Tuning a minibinder against an ArsR/SmtB transcription factor

The starting design is a helical minibinder of 63 residues, modelled against an ArsR/SmtB family transcription factor from Bacillaceae. Its second and third helices, and the loop between them, lie across a largely hydrophobic patch of the target's helices.

The target sequence: MNTNSVLSNTLKTLQDPIRIKIIEILHSEFERREFISTKEEAINGFCPMDIAKILNEENYGVSNTKLSYHLKELRENQFIHLAKDGKRHFYVLKREGFDVLSNWMKQIYSG

The starting binder: NEDEEEEEEAERLFKQRGFDSEEDMRRGMKFYKYMKSNPEMKGYSPKQIVLIIVIVFKILLRQ

Modelled complex:
């Protein structure tokens, strides 16, 4: 029951420009972390305020309510998770959502 | 035509994201065309498709 519906849900999730931008934001910080030796301090991800700040600086016009909805959709589709660093909470990318995409893309080799 | 313009845009976007070698560009464009052929990708822009491919390459295929 779940194979085509899982991919369909994943693609529907990523079609939204705001959600794809959130992933881009988190992916940029992931790459920077690999080139900065101070791993795991607060730079593993972004708190909701940081994400909102970047989105609004780029004129996406996202309210806190809309942002919470987008983050919920991304969490439910396994693209992000809420990580904890002491008392601070940050969103980081999660591989499981991208595994759906990777498996689909690999079908080009299976014929 | 519109398909050629989209493919040229996708090639520029891949290059901007570090797909500089002929091999990387060939693989990226092969995945781009494969994904674009799926009806559920209707409404996706070249930028969105390229970003998905780049992220999958950098996060999962680098393991």
């Amino acid at each position: 029951m779940n194979t085509n519906s899982v991919l369909s849900n994943t693609l529907k999730t990523l079609q939204d420009p705001i959600r794809i931008k959130i992933i881009e934001i988190l992916h940029s910080e992931f790459e920077r972390r690999e080139f900065i030796s101070t791993k795991e301090e607060a730079i593993n991800g972004f708190c909701p305020m940081d994400i909102a700040k970047i989105l609004n600086e780029e004129n996406y016009g996202v309210s806190n309510t809309k942002l919470s909805y987008h983050l919920k959709e991304l969490r439910e589709n396994q693209f992000i998770h809420l990580a904890k660093d002491g008392k601070r909470h940050f969103y980081v990318l999660k591989r499981e959502g991208f595994d759906v995409l990777s498996n689909w893309m690999k079908q080009i080799y299976s014929g | 035509n519109e398909d050629e313009e989209e493919e040229e845009e996708a090639e520029r976007l891949f290059k901007q994201r570090g797909f500089d070698s002929e091999e990387d560009m060939r693989r990226g464009m092969k995945f781009y065309k494969y994904m674009k052929s799926n009806p559920e990708m209707k409404g996706y822009s070249p930028k969105q498709i390229v970003l998905i491919i780049v992220i999958v390459f950098k996060i999962l295929l680098r393991q």

The binder's second helix rests on the target's Trp104, Met105 and Ile108, its loop reaches Leu11 and Gln15, and its third helix runs past Ile20, Phe98 and Leu101. All structures and binding effects here are model predictions, and experiments might show something different. Each step mutates the best design so far and is compared with it. Mutated residues always belong to the binder, and the residues they touch to the target.

Binder Arg17 forms a salt bridge with Glu24, Tyr44 hydrogen-bonds to the backbone of Leu11 and Gln15, and Leu51 lies against Ile20 and Glu24. What is the impact of Arg17 to Asn, Tyr44 to Glu and Leu51 to Asn? Negative, the model predicts. No reliable pose emerges, and the loss of a positive charge and some hydrophobic surface may both contribute.

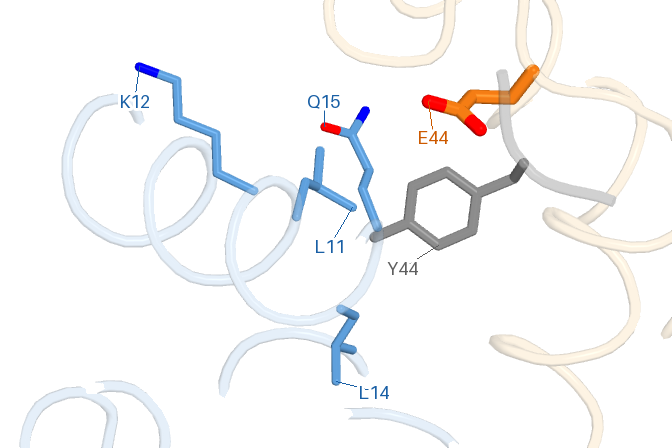
Tyr44 to Glu near the target's Leu11, Leu14 and Gln15, with the old side chain gray, the new one orange and the target's residues blue. The close-ups each come from a single predicted structure, whose polar contacts are dashed; the text goes by what most predictions agree on, which may be fewer bonds.

Lys30 leans on Ile108, while Val56 nestles among Leu101, Ser102 and Met105. What do Lys30 to Thr and Val56 to Arg do to predicted affinity? They reduce it sharply. The binder's placement becomes uncertain, plausibly because a long, charged arginine cannot fit the snug, greasy spot that valine fills.

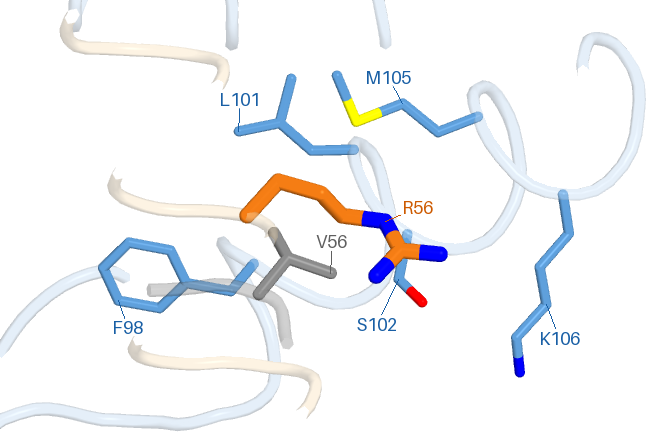
Val56 to Arg beside the target's Leu101, Ser102 and Met105.

Lys42 grazes Gln15, and Leu51 covers Ile20 and Glu24. True or false: Lys42 to Glu with Leu51 to Lys makes a weaker binder. True, by prediction. There is no dependable pose to inspect, though a charge beside hydrophobic Ile20 could be costly.

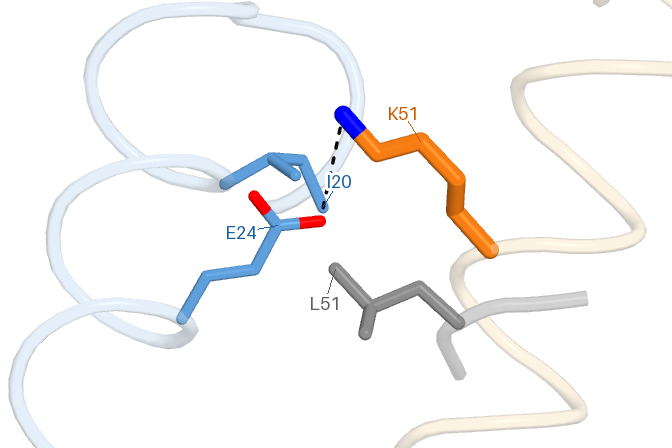
Leu51 to Lys beside the target's Ile20 and Glu24.

Arg17 pairs with Glu24, and Phe31 spreads over Met105, Ile108 and Tyr109. Does a variant with Arg17 to Lys and Phe31 to Leu bind less well? No, it is predicted to bind better, and both mutations carry forward. Lysine keeps the salt bridge, and leucine settles on Met105. The contacts do not explain the gain, although the smaller side chain may let the helix seat more comfortably.

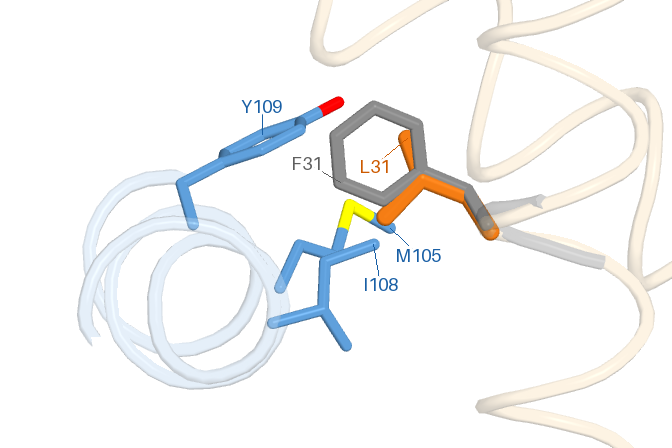
Phe31 to Leu beside the target's Met105, Ile108 and Tyr109.

Glu40 hydrogen-bonds to Ser8, and Gln48 to the backbone of Gln15 while touching Ile20. Is it true that Glu40 to Met with Gln48 to His binds more poorly? Yes, according to the model. Met40 finds Leu7 and Leu11, and His48 bonds to the backbone of Leu14 and Gln15 but leaves Ile20. Binder residues 34, 42 and 44 lose contacts, so a wider shift may outweigh the new packing.

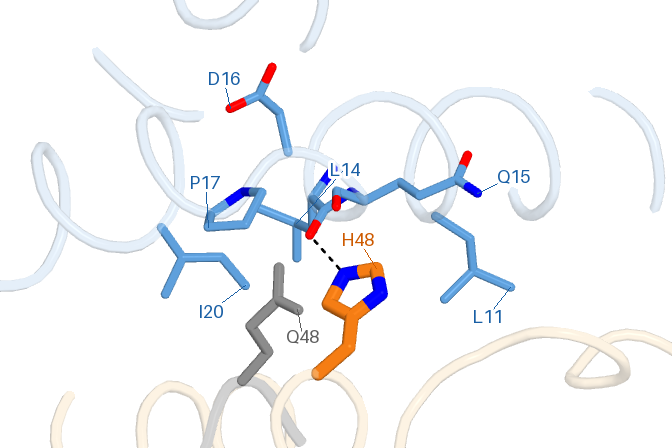
Gln48 to His near the target's Leu14, Gln15 and Ile20.

Met41 touches Leu11 and Trp104, and Ile55 touches His27 and Phe98. How would Met41 to Val and Ile55 to Val affect binding? Negatively, the prediction says. Val41 keeps only Leu11, Val55 trades His27 for Ile20, and the binder's loop loses hydrogen bonds to Gln15. The shorter side chains probably leave space unfilled.

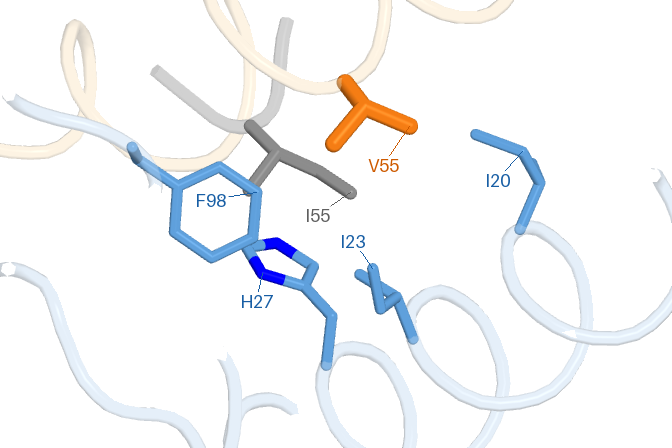
Ile55 to Val among the target's Ile20, Ile23, His27 and Phe98.

Ile53 only brushes Met105, as Leu60 does Ser102. What happens to computed affinity with Ile53 to Leu and Leu60 to Ile? It falls. Both new residues sit more firmly on those partners, but binder Ile52 comes off Leu101. Even swapping isomers changes shape, perhaps enough to disturb a neighbor's fit.

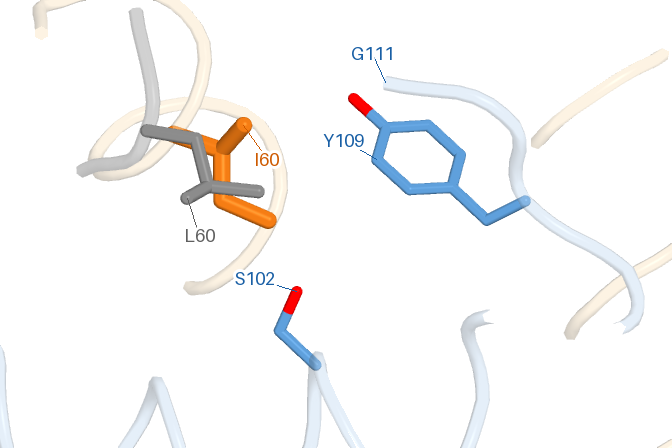
Leu60 to Ile near the target's Ser102.

Lys30 rests on Ile108, Asn38 on Trp104, and Val56 on Leu101, Ser102 and Met105. True or false: Lys30 to Pro, Asn38 to Asp and Val56 to Ala together weaken binding. True, and the predicted loss is large. The model cannot place this variant with confidence. Proline tends to break helices and alanine could leave a cavity, so there are several suspects.

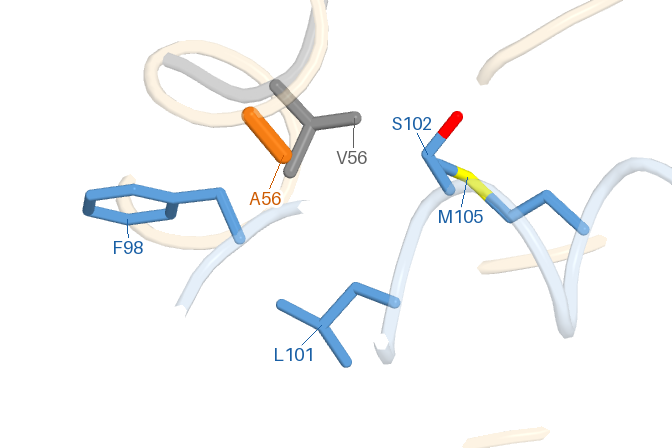
Val56 to Ala beside the target's Phe98, Leu101, Ser102 and Met105.

Lys30 still meets Ile108, Leu51 meets Ile20 and Glu24, and Ile55 meets His27 and Phe98. Does the binder do less well with Lys30 to Gly, Leu51 to Trp and Ile55 to Arg? Yes, its predicted binding is far weaker. No convincing pose appears. Glycine may loosen the second helix while the bulky newcomers crowd the third.

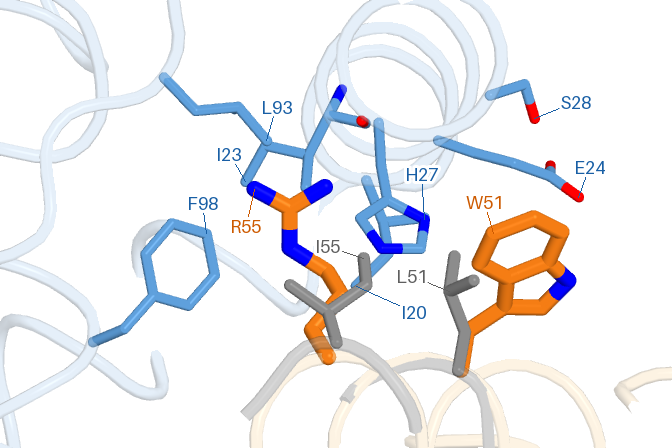
Ile55 to Arg and Leu51 to Trp, laid onto the earlier design's pose near the target's Ile20, His27 and Phe98.

Leu31 sits on Met105, while Tyr34 covers Trp104 and Ile108 and hydrogen-bonds to Gln107. Is it true that Leu31 to Phe with Tyr34 to Met binds more poorly? Yes, in the model. Both new residues reach Tyr109, but position 34 gives up Trp104 and Gln107, and binder Lys30 slides from Ile108 to Tyr109. The restored phenyl ring may be pushing the helix out of its preferred seat.

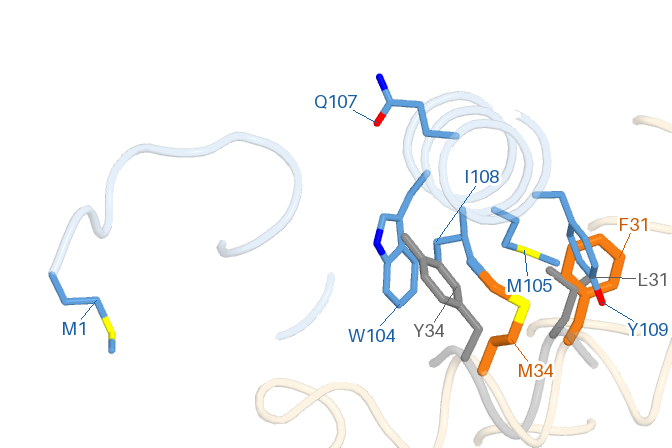
Tyr34 to Met and Leu31 to Phe near the target's Trp104, Ile108 and Tyr109.

Gln16 has no lasting partner, Arg27 skims Tyr109, and Tyr34 holds Trp104, Gln107 and Ile108. What is the impact of Gln16 to Glu, Arg27 to Ile and Tyr34 to Lys? Positive, the model predicts, and all three carry forward. Glu16 stays free, Ile27 rests on Tyr109, and Lys34 keeps only Ile108. Isoleucine against an aromatic ring is a plausible source of the gain, and Tyr34's hydrogen bond seems dispensable.

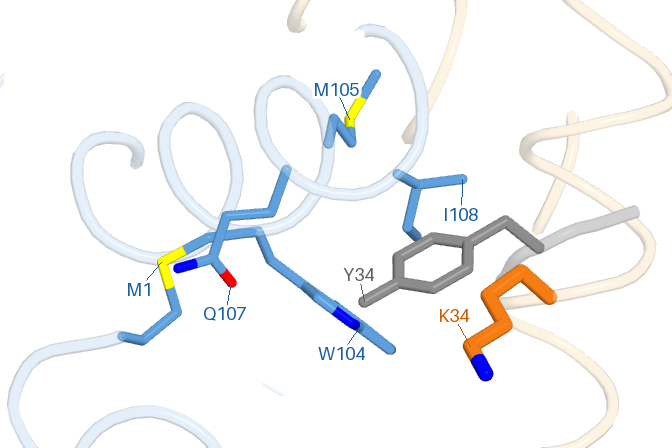
Tyr34 to Lys near the target's Trp104, Gln107 and Ile108.

Met35 lies on Trp104 and Met105, and Leu51 on Ile20 and Glu24. What do Met35 to Ile and Leu51 to Lys do to predicted affinity? They cut it substantially. Ile35 keeps both partners, but Lys51 touches only Ile20 and forms no salt bridge with Glu24. Binder Lys17 loses its own bridge, and Asn38 leaves Trp104. An unpaired charge or the stiffer, branched isoleucine could be responsible.

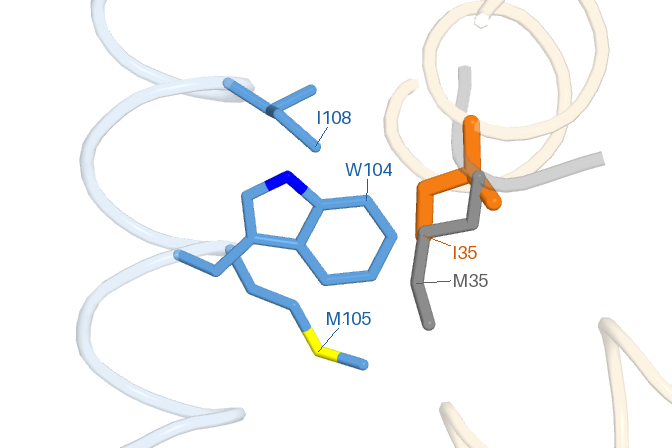
Met35 to Ile beside the target's Trp104, Met105 and Ile108.

Leu31 now touches Met105 and Ile108, and Ile53 also touches Met105. True or false: Leu31 to Phe with Ile53 to Arg makes a weaker binder. True, much weaker by prediction. The pose becomes unreliable. Earlier designs dock with Phe31, so the likelier culprit is arginine's charge beside hydrophobic Met105.

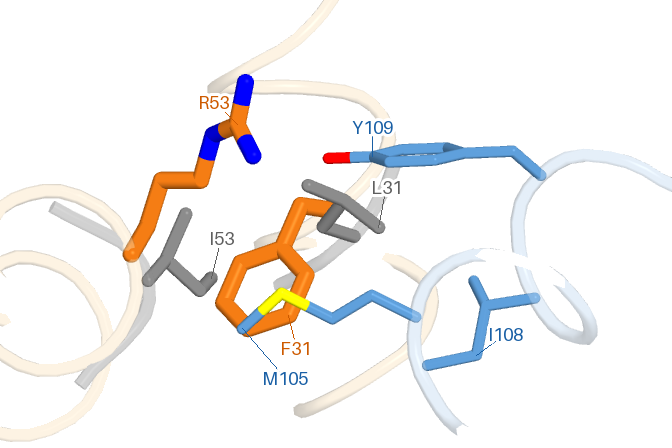
Leu31 to Phe and Ile53 to Arg near the target's Met105, Ile108 and Tyr109.

Tyr44 lies along Leu11, Leu14 and Gln15 with hydrogen bonds to their stretch of backbone, and Arg62 leans on Glu31. Does a variant with Tyr44 to Glu and Arg62 to Glu bind less well? No, it is predicted to bind about as well, and the best design so far stays. Glu44 and Glu62 merely graze Gln15 and Arg95, respectively. New packing by the binder's second helix may compensate, and the tyrosine appears not to be essential.

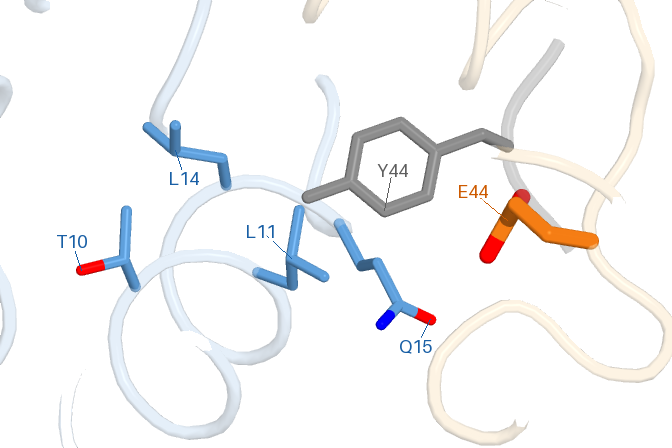
Tyr44 to Glu near the target's Leu11, Leu14 and Gln15.

Glu40 bonds to Ser8, and Ile55 fits among Ile23, His27 and Phe98. Is it true that Glu40 to Ala with Ile55 to Arg binds more poorly? Yes, far more poorly, the model says. As with the earlier Arg55 variant, no trustworthy pose forms, suggesting that this pocket resists a large, charged side chain.

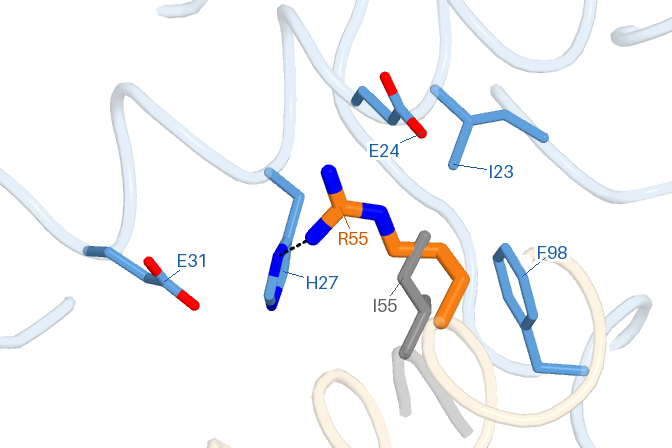
Ile55 to Arg among the target's Ile23, His27 and Phe98.

Tyr44 still spans Leu11, Leu14 and Gln15, and Arg62 still meets Glu31. How would Tyr44 to Met and Arg62 to Tyr affect binding? Negatively, by prediction. Met44 keeps just Gln15, Tyr62 finds no steady partner, and binder Ile52 leaves Leu101. The contacts do not clearly explain why this pair fares worse than the glutamates.

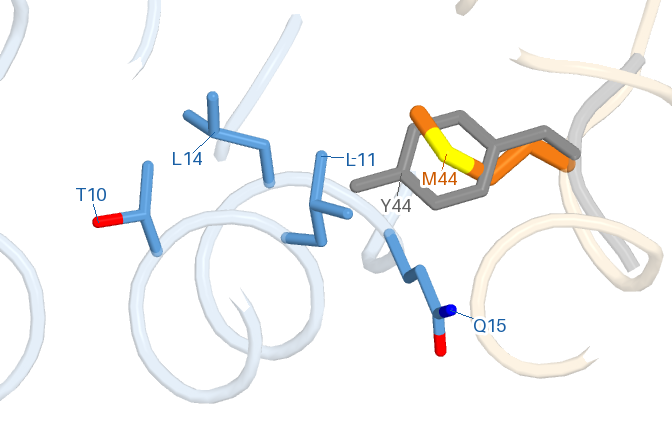
Tyr44 to Met near the target's Leu11, Leu14 and Gln15.

With Glu40 on Ser8 and Arg62 on Glu31, what do Glu40 to Leu and Arg62 to Lys do to computed affinity? They raise it greatly, and both carry forward. Leu40 tucks against Leu7, Leu11 and Trp104, while Lys62 only brushes His27 and Glu31. The binder's second helix gains packing, although Lys17 loses its salt bridge. Filling the hydrophobic corner is the likely benefit, but the earlier Met40 variant, which missed Trp104, suggests that shape or accompanying mutations matter too.

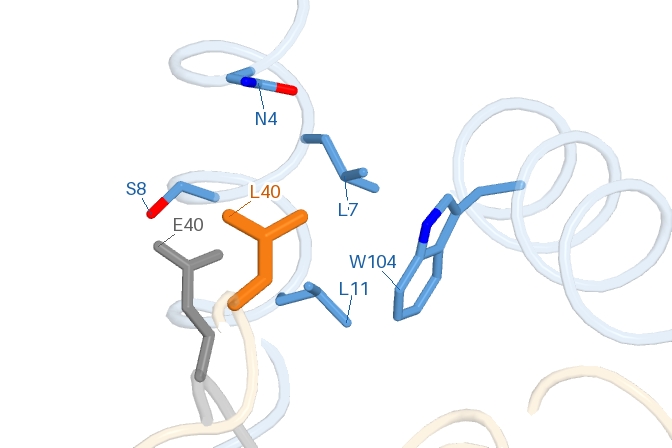
Glu40 to Leu among the target's Leu7, Ser8, Leu11 and Trp104.

Asn38 touches Trp104, and Leu60 touches Arg95 and Phe98. True or false: Asn38 to His with Leu60 to Val weakens binding. False; predicted binding barely shifts, and neither mutation is kept. His38 stays on Trp104 and Val60 on Phe98, while binder Leu40 slips off Trp104. These edge positions seem to allow some variation.

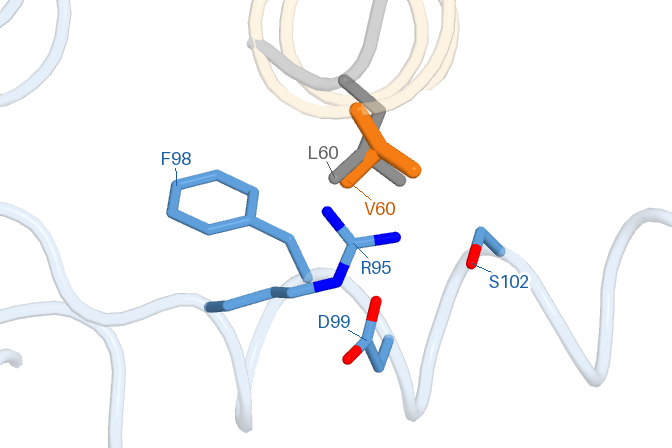
Leu60 to Val near the target's Arg95 and Phe98.

The best design overall carries Gln16 to Glu, Arg17 to Lys, Arg27 to Ile, Phe31 to Leu, Tyr34 to Lys, Glu40 to Leu and Arg62 to Lys. It has a confidently modelled interface and is predicted to bind far better than the start.

The final binder: NEDEEEEEEAERLFKEKGFDSEEDMRIGMKLYKKMKSNPLMKGYSPKQIVLIIVIVFKILLKQ

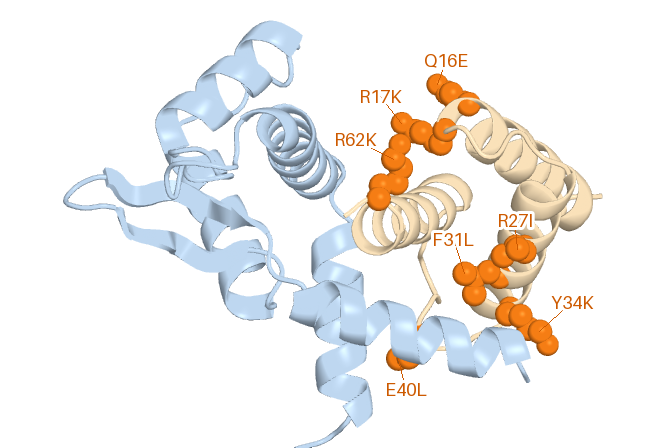
The whole final complex, with the target pale blue, the binder pale orange and the side chains that differ from the start as orange spheres.

What does this target want? The predictions favor well-fitted aliphatic side chains across its hydrophobic face, though mutations always come in groups, so individual credit is inferred. Binder Ile27, Leu31 and Met35 cover the target's Trp104, Met105, Ile108 and Tyr109, and Leu40 and Met41 fill the corner by its Leu7, Leu11 and Trp104. On the binder's third helix, Ile52, Ile55, Val56, Ile59 and Leu60 line the surface formed by the target's Leu14, Ile20, Ile23, Phe98 and Leu101.

Around the rim, the predictions favor polar partners: binder Lys30, Lys34, Tyr44 and Gln48 bond to the target's backbone, and Lys58 pairs with its Glu24. They disfavor arginine at binder positions 53, 55 and 56, polar or bulky replacements for Leu51, shorter side chains at 41, 55 and 56, and proline or glycine at position 30 in the second helix.